# Side chains at the interface of a minibinder and a ribonuclease P protein

The target was the protein component of ribonuclease P from Chloroflexota, part of the enzyme that trims the 5′ end of precursor tRNA. Its binding site comprised a hydrophobic patch of β-sheet, bordered by helices and loops rich in arginine.

Target sequence: MLPQCHRLRRATDLERVRQLGRSWRHPLAILLVQANAEEVSRFAFVASRRVGKATSRNRAKRLLREVVRRHLDEIEAGWDVVLIAREQTAAVSYAEVETAVLALLSRAGLYRSPQATSRTNDVASGV

The binder was a helical miniprotein of 81 residues.

Starting sequence: HSIYDELFSESQLIEFELMIVAVAMEQGIEFDDFLDMVSVDDFLAEAREFLIKNGYSEEQADSQVAGFELMKGEYEELEAD

A model of the two together, with the target as the first chain:
Amino acid sequence: MLPQCHRLRRATDLERVRQLGRSWRHPLAILLVQANAEEVSRFAFVASRRVGKATSRNRAKRLLREVVRRHLDEIEAGWDVVLIAREQTAAVSYAEVETAVLALLSRAGLYRSPQATSRTNDVASGV
Amino acid sequence: HSIYDELFSESQLIEFELMIVAVAMEQGIEFDDFLDMVSVDDFLAEAREFLIKNGYSEEQADSQVAGFELMKGEYEELEAD
């Protein structure tokens, strides 16, 4: 479960993401992002009616949320983020959803790979 | 073209459902619970007031609501049960 400070809960903030946000698409999810003025990134998880029944929508949202929870320290601060499940999100493994979400975050410039951070430090310090 | 294409684009559906989520949040209600409790017509009335509260002019709010009204029939066909 995400800490309260990482939950996108205010209607005004969600509306700003809907109105102004940039979107990125993957077969398993859609990412909307908008910079915020906070110290932390905040997340909302949405499953469309096209995903299916309530159990499928709940599973899809849980998978998306778990990826964010596991990688929270690797995601840039200062963003309001909406992750939207698609028709196949609930039908695949966690690992497949994880790959999709991290790819989306990377394309949006919000993901700091621990390996890339290590490589940057190595270059600054030498081989 | 065809009837196998969505009657509205995925982007339009996302815009519509994000508005529903925003209105539900304003009322302190989870999205899935909101869909069980509120008709599309009642949602559209709430969406207009929400947009005005969030800085849209009456004309802008009416324009967005009119767009959502066009999606009503297709969206109701997506309901479970």

All structures and outcomes described here were predicted by a structural model and remain unverified by experiment.

In the starting complex, binder helix 2 lay across the target's sheet residues Ile30, Val46 and Ile84. On one side stood the target helix carrying Ala11, Leu14, Glu15 and Arg18, and on the other were the target's Ser48, Arg49 and Arg50. Each trial edited the best binder so far, called the parent, and was compared with it.

## The ends of helix 2 and the patch around target Ala11

Trial 1 installed Glu10→Lys, giving a binder predicted to be inferior. Near the start of helix 2, the glutamate had formed salt bridges with target Arg50 and Arg86 and rested against Ile30. Lysine lost these contacts and put a positive charge near Arg86. Exchanging attraction for repulsion probably explained the result, and the starting design remained the parent.

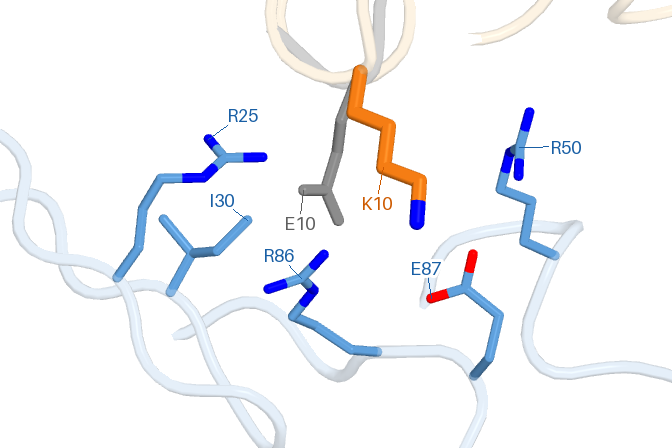
Binder Glu10→Lys, with the old side chain in gray, the new one in orange, and target Arg25, Ile30, Arg50, Arg86 and Glu87 in blue. In every panel, a dashed line is a polar contact in that particular model; the text follows the consensus of the predictions, so the two can differ.

For Phe50→Leu in trial 2, the computed verdict was that binding worsened. From helix 4, the phenylalanine had covered target Ala11 and Glu15, whereas leucine reached only Ala11. The broad ring seemed better able to span this stretch of target helix, and it was retained.

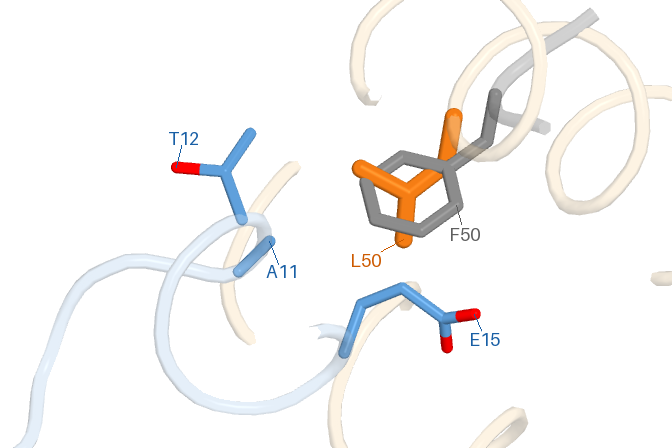
Binder Phe50→Leu beside target Ala11, Thr12 and Glu15.

Trial 3 altered the binder by Glu6→Gly + Met25→Val, and its predicted grip loosened greatly. Methionine on helix 2 had lain against target Arg9, Ala11 and Leu14; the shorter valine touched Arg10 in place of Arg9, and binder Val21 lost contact with target Leu14. Position 6 had no stable target contact in either form. Glycine and valine both favor helices less than the residues they replaced, so either edit could have contributed. Neither was kept.

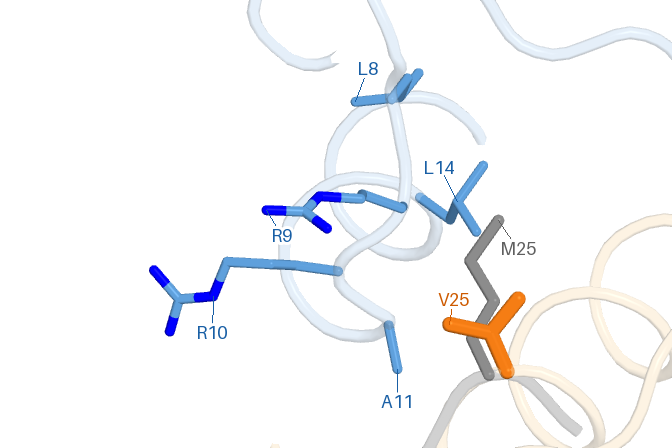
Binder Met25→Val beside target Arg9, Arg10, Ala11 and Leu14.

## Around target Arg18 and along the rim

Next to the parent, the Glu15→Asn variant of trial 4 was predicted to bind better. The binder's glutamate, on helix 2, had made a salt bridge with target Arg18, and asparagine made a hydrogen bond instead. Binder Glu17 also gained a salt bridge to target Arg50 while losing its bond to the backbone of target Arg49. A neutral amide costs less to remove from water than a carboxylate, which may have outweighed the lost charge pairing. This variant became the parent.

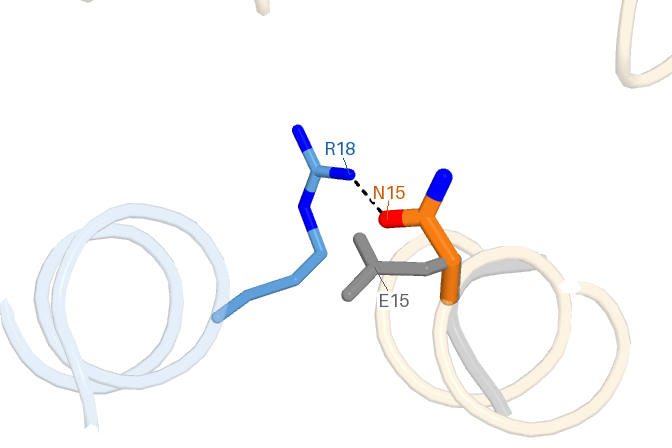
Binder Glu15→Asn beside target Arg18.

With Asn15→Trp + Tyr56→Thr installed in trial 5, the modelled binder proved far inferior. Tryptophan leaned on target Arg18 and hydrogen-bonded to it through the backbone, replacing the asparagine's side-chain bond. In a binder loop, Tyr56 had bonded to target Glu15 and rested on Gln19, but threonine held neither. Either the added bulk or the lost reach could have been responsible, and the parent stood.

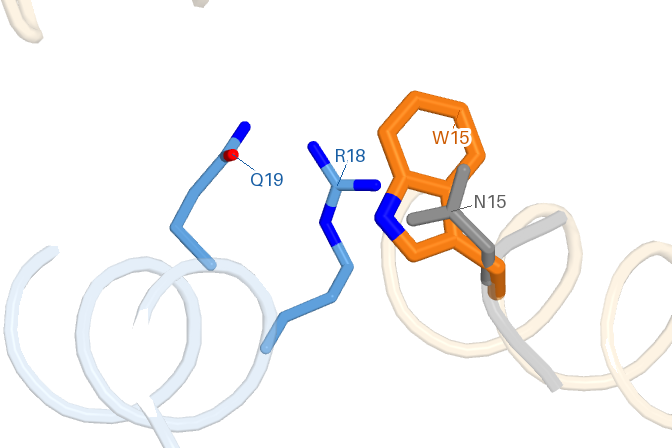
Binder Asn15→Trp beside target Arg18 and Gln19.

Predicted binding held about steady with Asp81→Gln in trial 6. The binder's last residue went from grazing target Lys53 to resting against it. Chain ends are often mobile, which may be why the closer contact counted for little. The edit was not adopted.

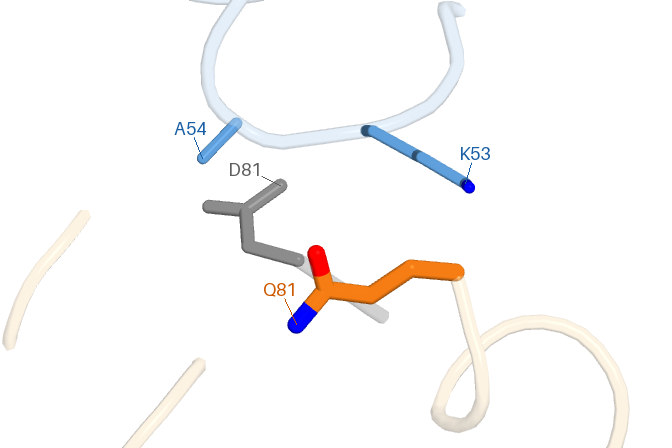
Binder Asp81→Gln near target Lys53 and Ala54, with the old binder laid onto the new pose.

Trial 7 introduced Ser11→Glu + Tyr75→Asp, which loosened the computed grip. Serine on helix 2 had hydrogen-bonded to target Arg25, whereas glutamate merely brushed target Ser23. On helix 5, the tyrosine's packing against target Arg49 vanished with aspartate. Neither new acid formed a salt bridge, suggesting that negative charge needed the right geometry even on this basic surface. Both edits were dropped.

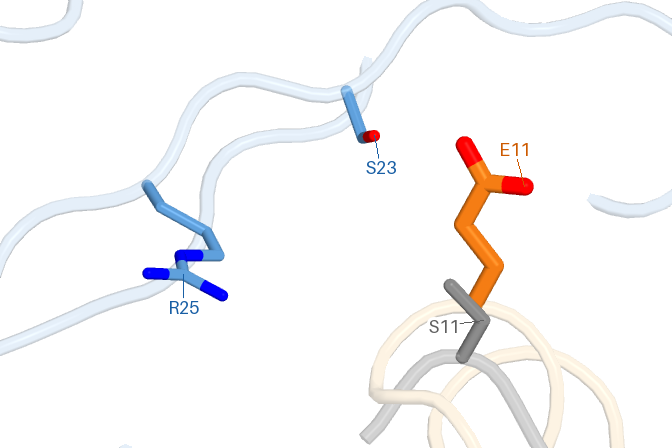
Binder Ser11→Glu beside target Ser23 and Arg25.

## The target's sheet and its surroundings

In trial 8, the Ile14→Val variant was expected to bind about as well as the parent. On the sheet-facing side of helix 2, isoleucine had contacted target Ile30 and Ile84. Valine kept Ile84 and met Leu32 in place of Ile30. The patch apparently accommodated either branched hydrophobic residue, and the parent kept isoleucine.

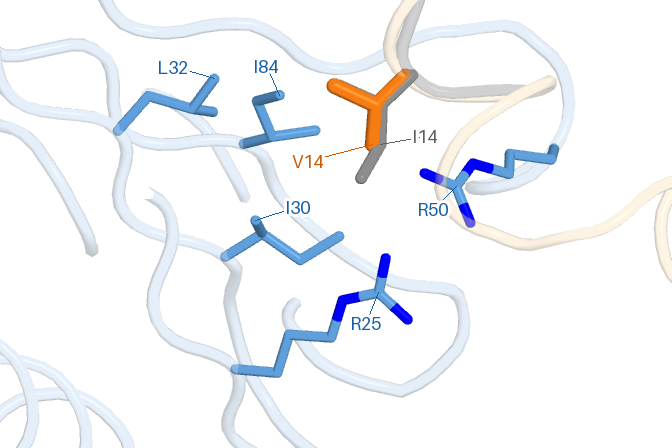
Binder Ile14→Val among target Ile30, Leu32 and Ile84.

Glu26→Tyr + Glu77→Trp, in trial 9, gave a binder predicted to be superior. At the end of helix 2, tyrosine only skimmed target Ala11, against which the glutamate had packed. Position 77, on helix 5, had no lasting target contact before or after. The contacts did not explain the gain, and neither edit could be credited alone. Both were carried into the new parent.

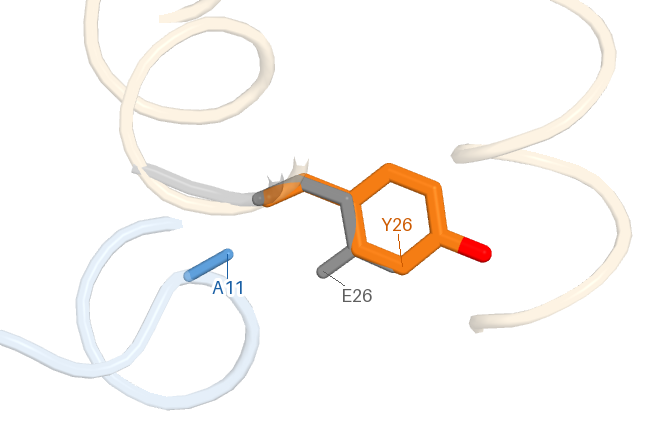
Binder Glu26→Tyr beside target Ala11.

Trial 10 applied Ile14→Val to this parent, and the computed verdict was little change in binding. Valine held on to target Ile84 and lost Ile30, this time without picking up Leu32. A slightly smaller side chain thus seemed tolerable in both backgrounds, though it offered no advantage and was not kept.

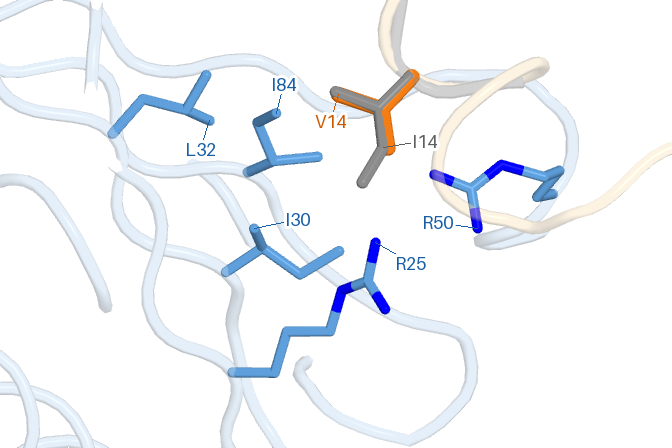
Binder Ile14→Val with target Arg25, Ile30, Leu32, Arg50 and Ile84.

The binder was altered by Val21→Phe + Gln64→Tyr in trial 11, and its modelled grip weakened sharply. On helix 2, phenylalanine kept the valine's contacts with target Leu14 and Val46 and added Ala44, but binder Ile14 came away from target Ile84. On helix 5, tyrosine gave up the glutamine's hydrogen bond to target Arg18. The ring at position 21 may have wedged helix 2 off the sheet, although the missing bond could also have mattered. The parent was unchanged.

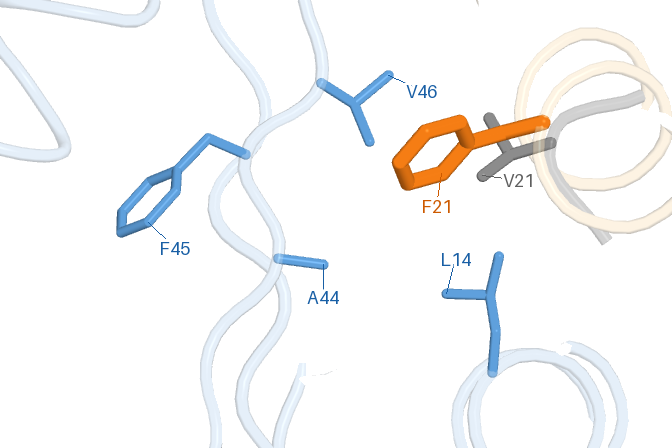
Binder Val21→Phe beside target Leu14, Ala44, Phe45 and Val46.

Compared with the parent, the Leu18→Arg variant of trial 12 was predicted to bind far worse. The leucine, midway along helix 2, had nestled against target Arg18 and Leu32. The variant could not be placed on the target with confidence, so its contacts were unknown. A long, positive side chain was probably ill suited to a spot between a hydrophobic sheet and a target arginine, and leucine stayed.

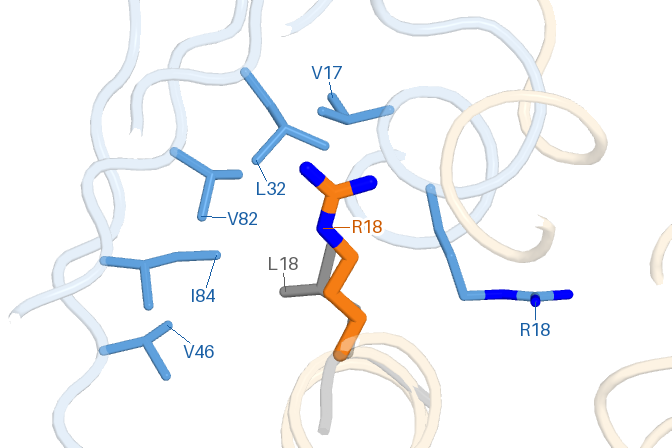
Binder Leu18→Arg, laid onto the parent's pose, among target Arg18, Leu32, Val46, Val82 and Ile84.

## Helix 2 and the flanking helices

With Phe31→Val installed in trial 13, the binder was computed to be roughly equivalent. The ring on helix 3 had rested on target Ser48, while valine made no persistent contact. Elsewhere, binder Tyr75 settled against target Arg49. The ring's contact appeared either minor or easily offset, and the edit was not taken forward.

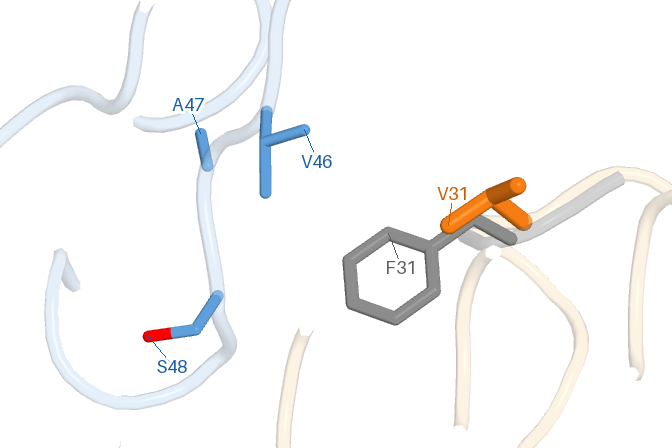
Binder Phe31→Val near target Val46, Ala47 and Ser48.

For Glu10→Trp + Phe68→Pro in trial 14, predicted binding worsened greatly. In the parent, Glu10 had formed salt bridges with target Arg25 and Arg86, while Phe68 hardly reached target Arg18. No reliable arrangement emerged for the variant complex. Tryptophan could not supply the charge pairing, and proline may have disrupted helix 5, so either edit was a plausible cause. Both were discarded.

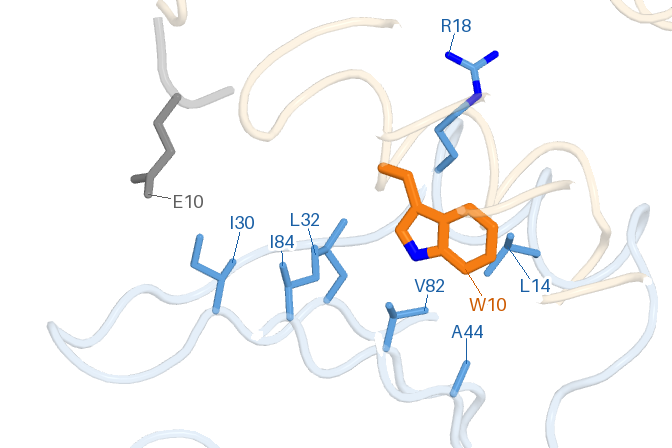
Binder Glu10→Trp, laid onto the parent's pose, with target Leu14, Arg18, Ile30, Leu32 and Ile84.

Trial 15 changed the binder by Met25→Leu + Tyr56→Leu, loosening its expected hold. Leucine at position 25 still met target Ala11 and Leu14 but missed Arg9, as valine had. Leucine at position 56, like threonine before it, lost the contacts with target Glu15 and Gln19. The reach of the original side chains probably mattered, though neither position was tested alone. The parent kept both originals.

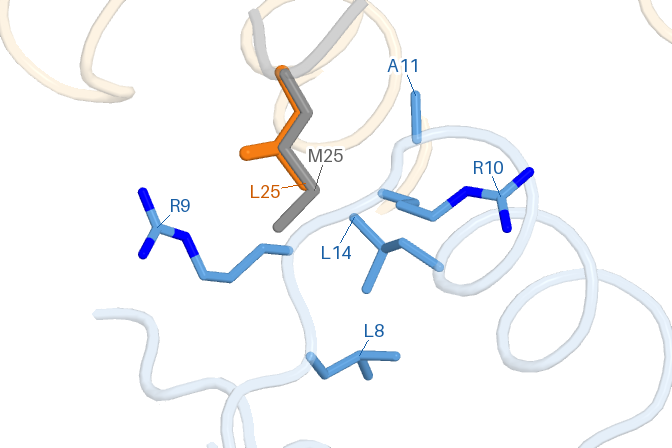
Binder Met25→Leu beside target Arg9, Arg10, Ala11 and Leu14.

Set beside the parent, the Tyr26→Glu + Glu74→Tyr variant of trial 16 was modelled to bind better. The restored glutamate at position 26 packed against target Ala11 again. On helix 5, where Glu74 had lacked a stable partner, tyrosine hydrogen-bonded to target Arg50, and the backbone of binder Trp77 gained a bond to target Arg49. Firmer anchoring of helix 5 was a reasonable explanation, but the edits were not separated. The variant became the parent.

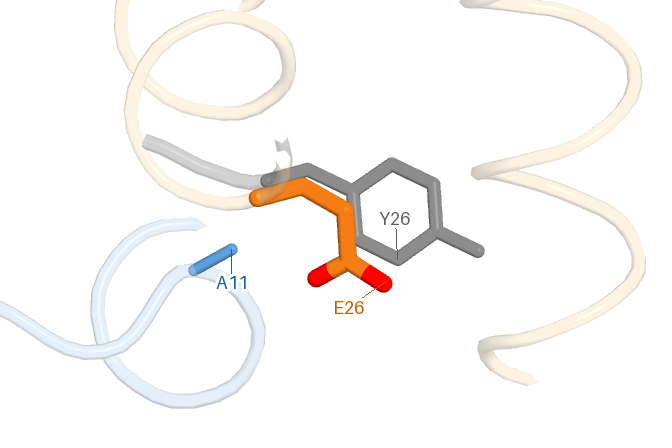
Binder Tyr26→Glu beside target Ala11.

## The middle of helix 2 and the loop at target Ser48

Installing Ile14→Phe + Glu17→Arg in trial 17 produced a binder predicted to be far inferior. Isoleucine had fitted against target Ile30 and Ile84, while glutamate had made a hydrogen bond to target Ser48 and a salt bridge with Arg50. The variant's placement was too uncertain to reveal new contacts. Crowding over the sheet, repulsion near Arg50, or both could have accounted for the loss, and neither edit was retained.

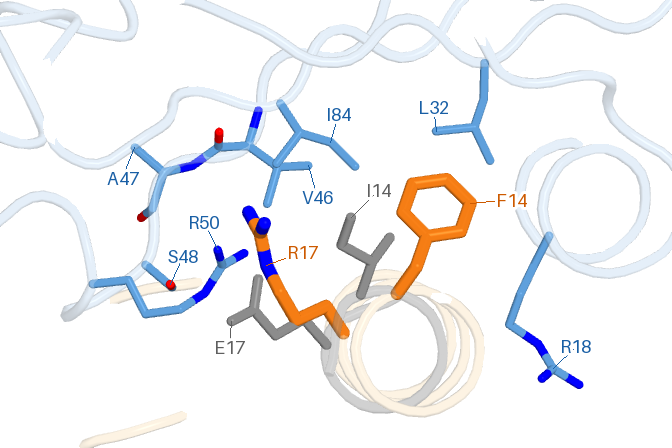
Binder Ile14→Phe + Glu17→Arg, laid onto the parent's pose, with target Leu32, Val46, Ser48, Arg50 and Ile84.

The computed verdict on Ala22→Ser in trial 18 was much weaker binding. Alanine on helix 2 had only lightly touched target Ala11 and Leu14; serine did likewise and also grazed Glu15. Further along the helix, binder Glu10 and Ile14 both lost target Ile30, although other contacts formed. A hydroxyl may have been costly in this largely nonpolar spot, and serine favors helices less than alanine, but the local contacts did not explain so large an effect. Alanine remained.

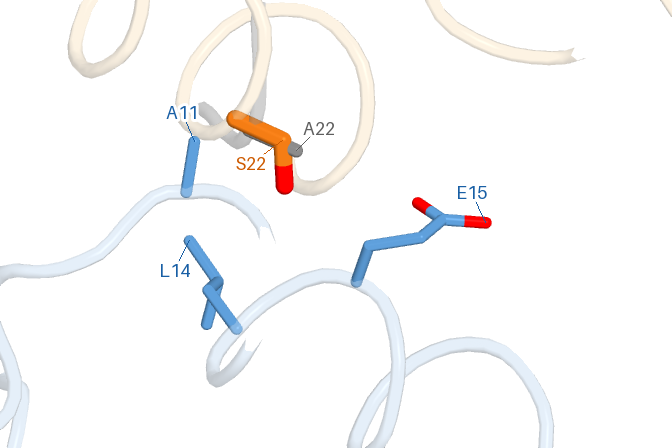
Binder Ala22→Ser beside target Ala11, Leu14 and Glu15.

Trial 19 altered the binder by Phe31→Tyr + Asp81→Gln, leaving its predicted grip much as it was. Tyrosine still lay on target Ser48 and added a hydrogen bond to the backbone of Arg49. Glutamine exchanged the aspartate's salt bridge with target Arg57 for packing against Arg49. Gains and losses may have cancelled, though earlier single edits suggested that both positions were simply tolerant. The parent was retained.

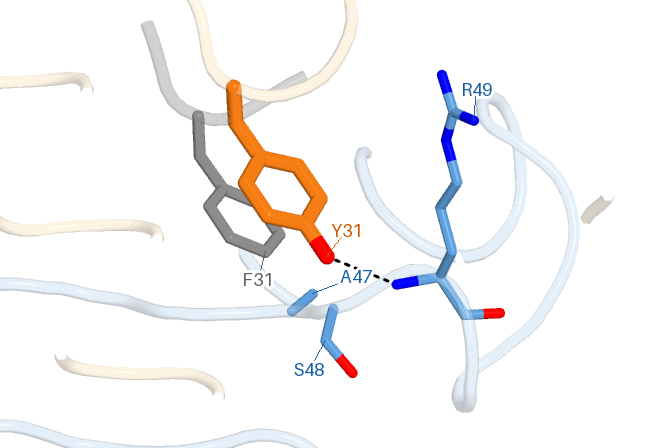
Binder Phe31→Tyr near target Ala47, Ser48 and Arg49.

## The whole interface

The best design overall came from trial 16 and differed from the start by Glu15→Asn + Glu74→Tyr + Glu77→Trp. It was predicted to bind far better than the starting design, with a confidently modelled interface.

Final sequence: HSIYDELFSESQLINFELMIVAVAMEQGIEFDDFLDMVSVDDFLAEAREFLIKNGYSEEQADSQVAGFELMKGYYEWLEAD

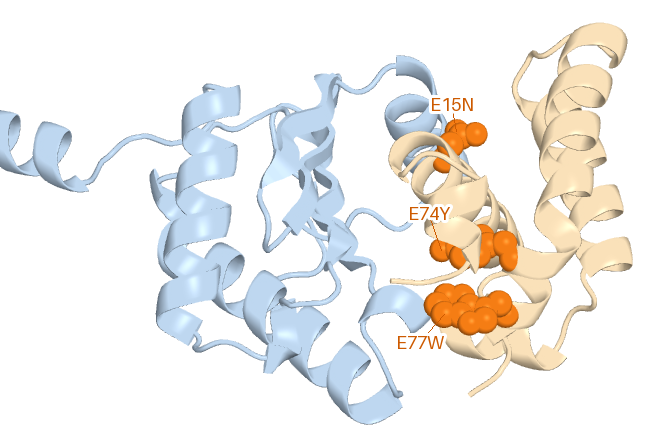
The final complex, with the target in pale blue, the binder in pale orange and the side chains that differ from the start as orange spheres.

The predictions favored a binder whose helix 2 presented a compact hydrophobic face to the target's sheet and neighboring helix: isoleucine or valine at 14, leucine at 18, valine at 21, alanine at 22 and the longer methionine at 25. Around that face, they favored well-placed polar partners for the target's arginines. Binder Glu10 paired with target Arg25 and Arg86, binder Glu17 with target Arg50, and the binder's neutral amides Asn15 and Gln64 with target Arg18.

On the flanks, the favored design used aromatic side chains, with binder Phe50 and Tyr56 against the target helix running from Ala11 to Gln19, and binder Tyr74 and Trp77 beside target Arg49 and Arg50. Binder positions 31 and 81 tolerated the substitutions tried.

Single edits in the binder gave the clearest predictions of what to avoid: positive charge at 10 or 18, serine at 22, and leucine in place of the ring at 50. With less certainty, because the edits came in pairs, the predictions also disfavored large rings at 14, 15 or 21, shorter side chains at 25 or 56, charge reversal at 17, acids that found no partner, and glycine or proline within the helices.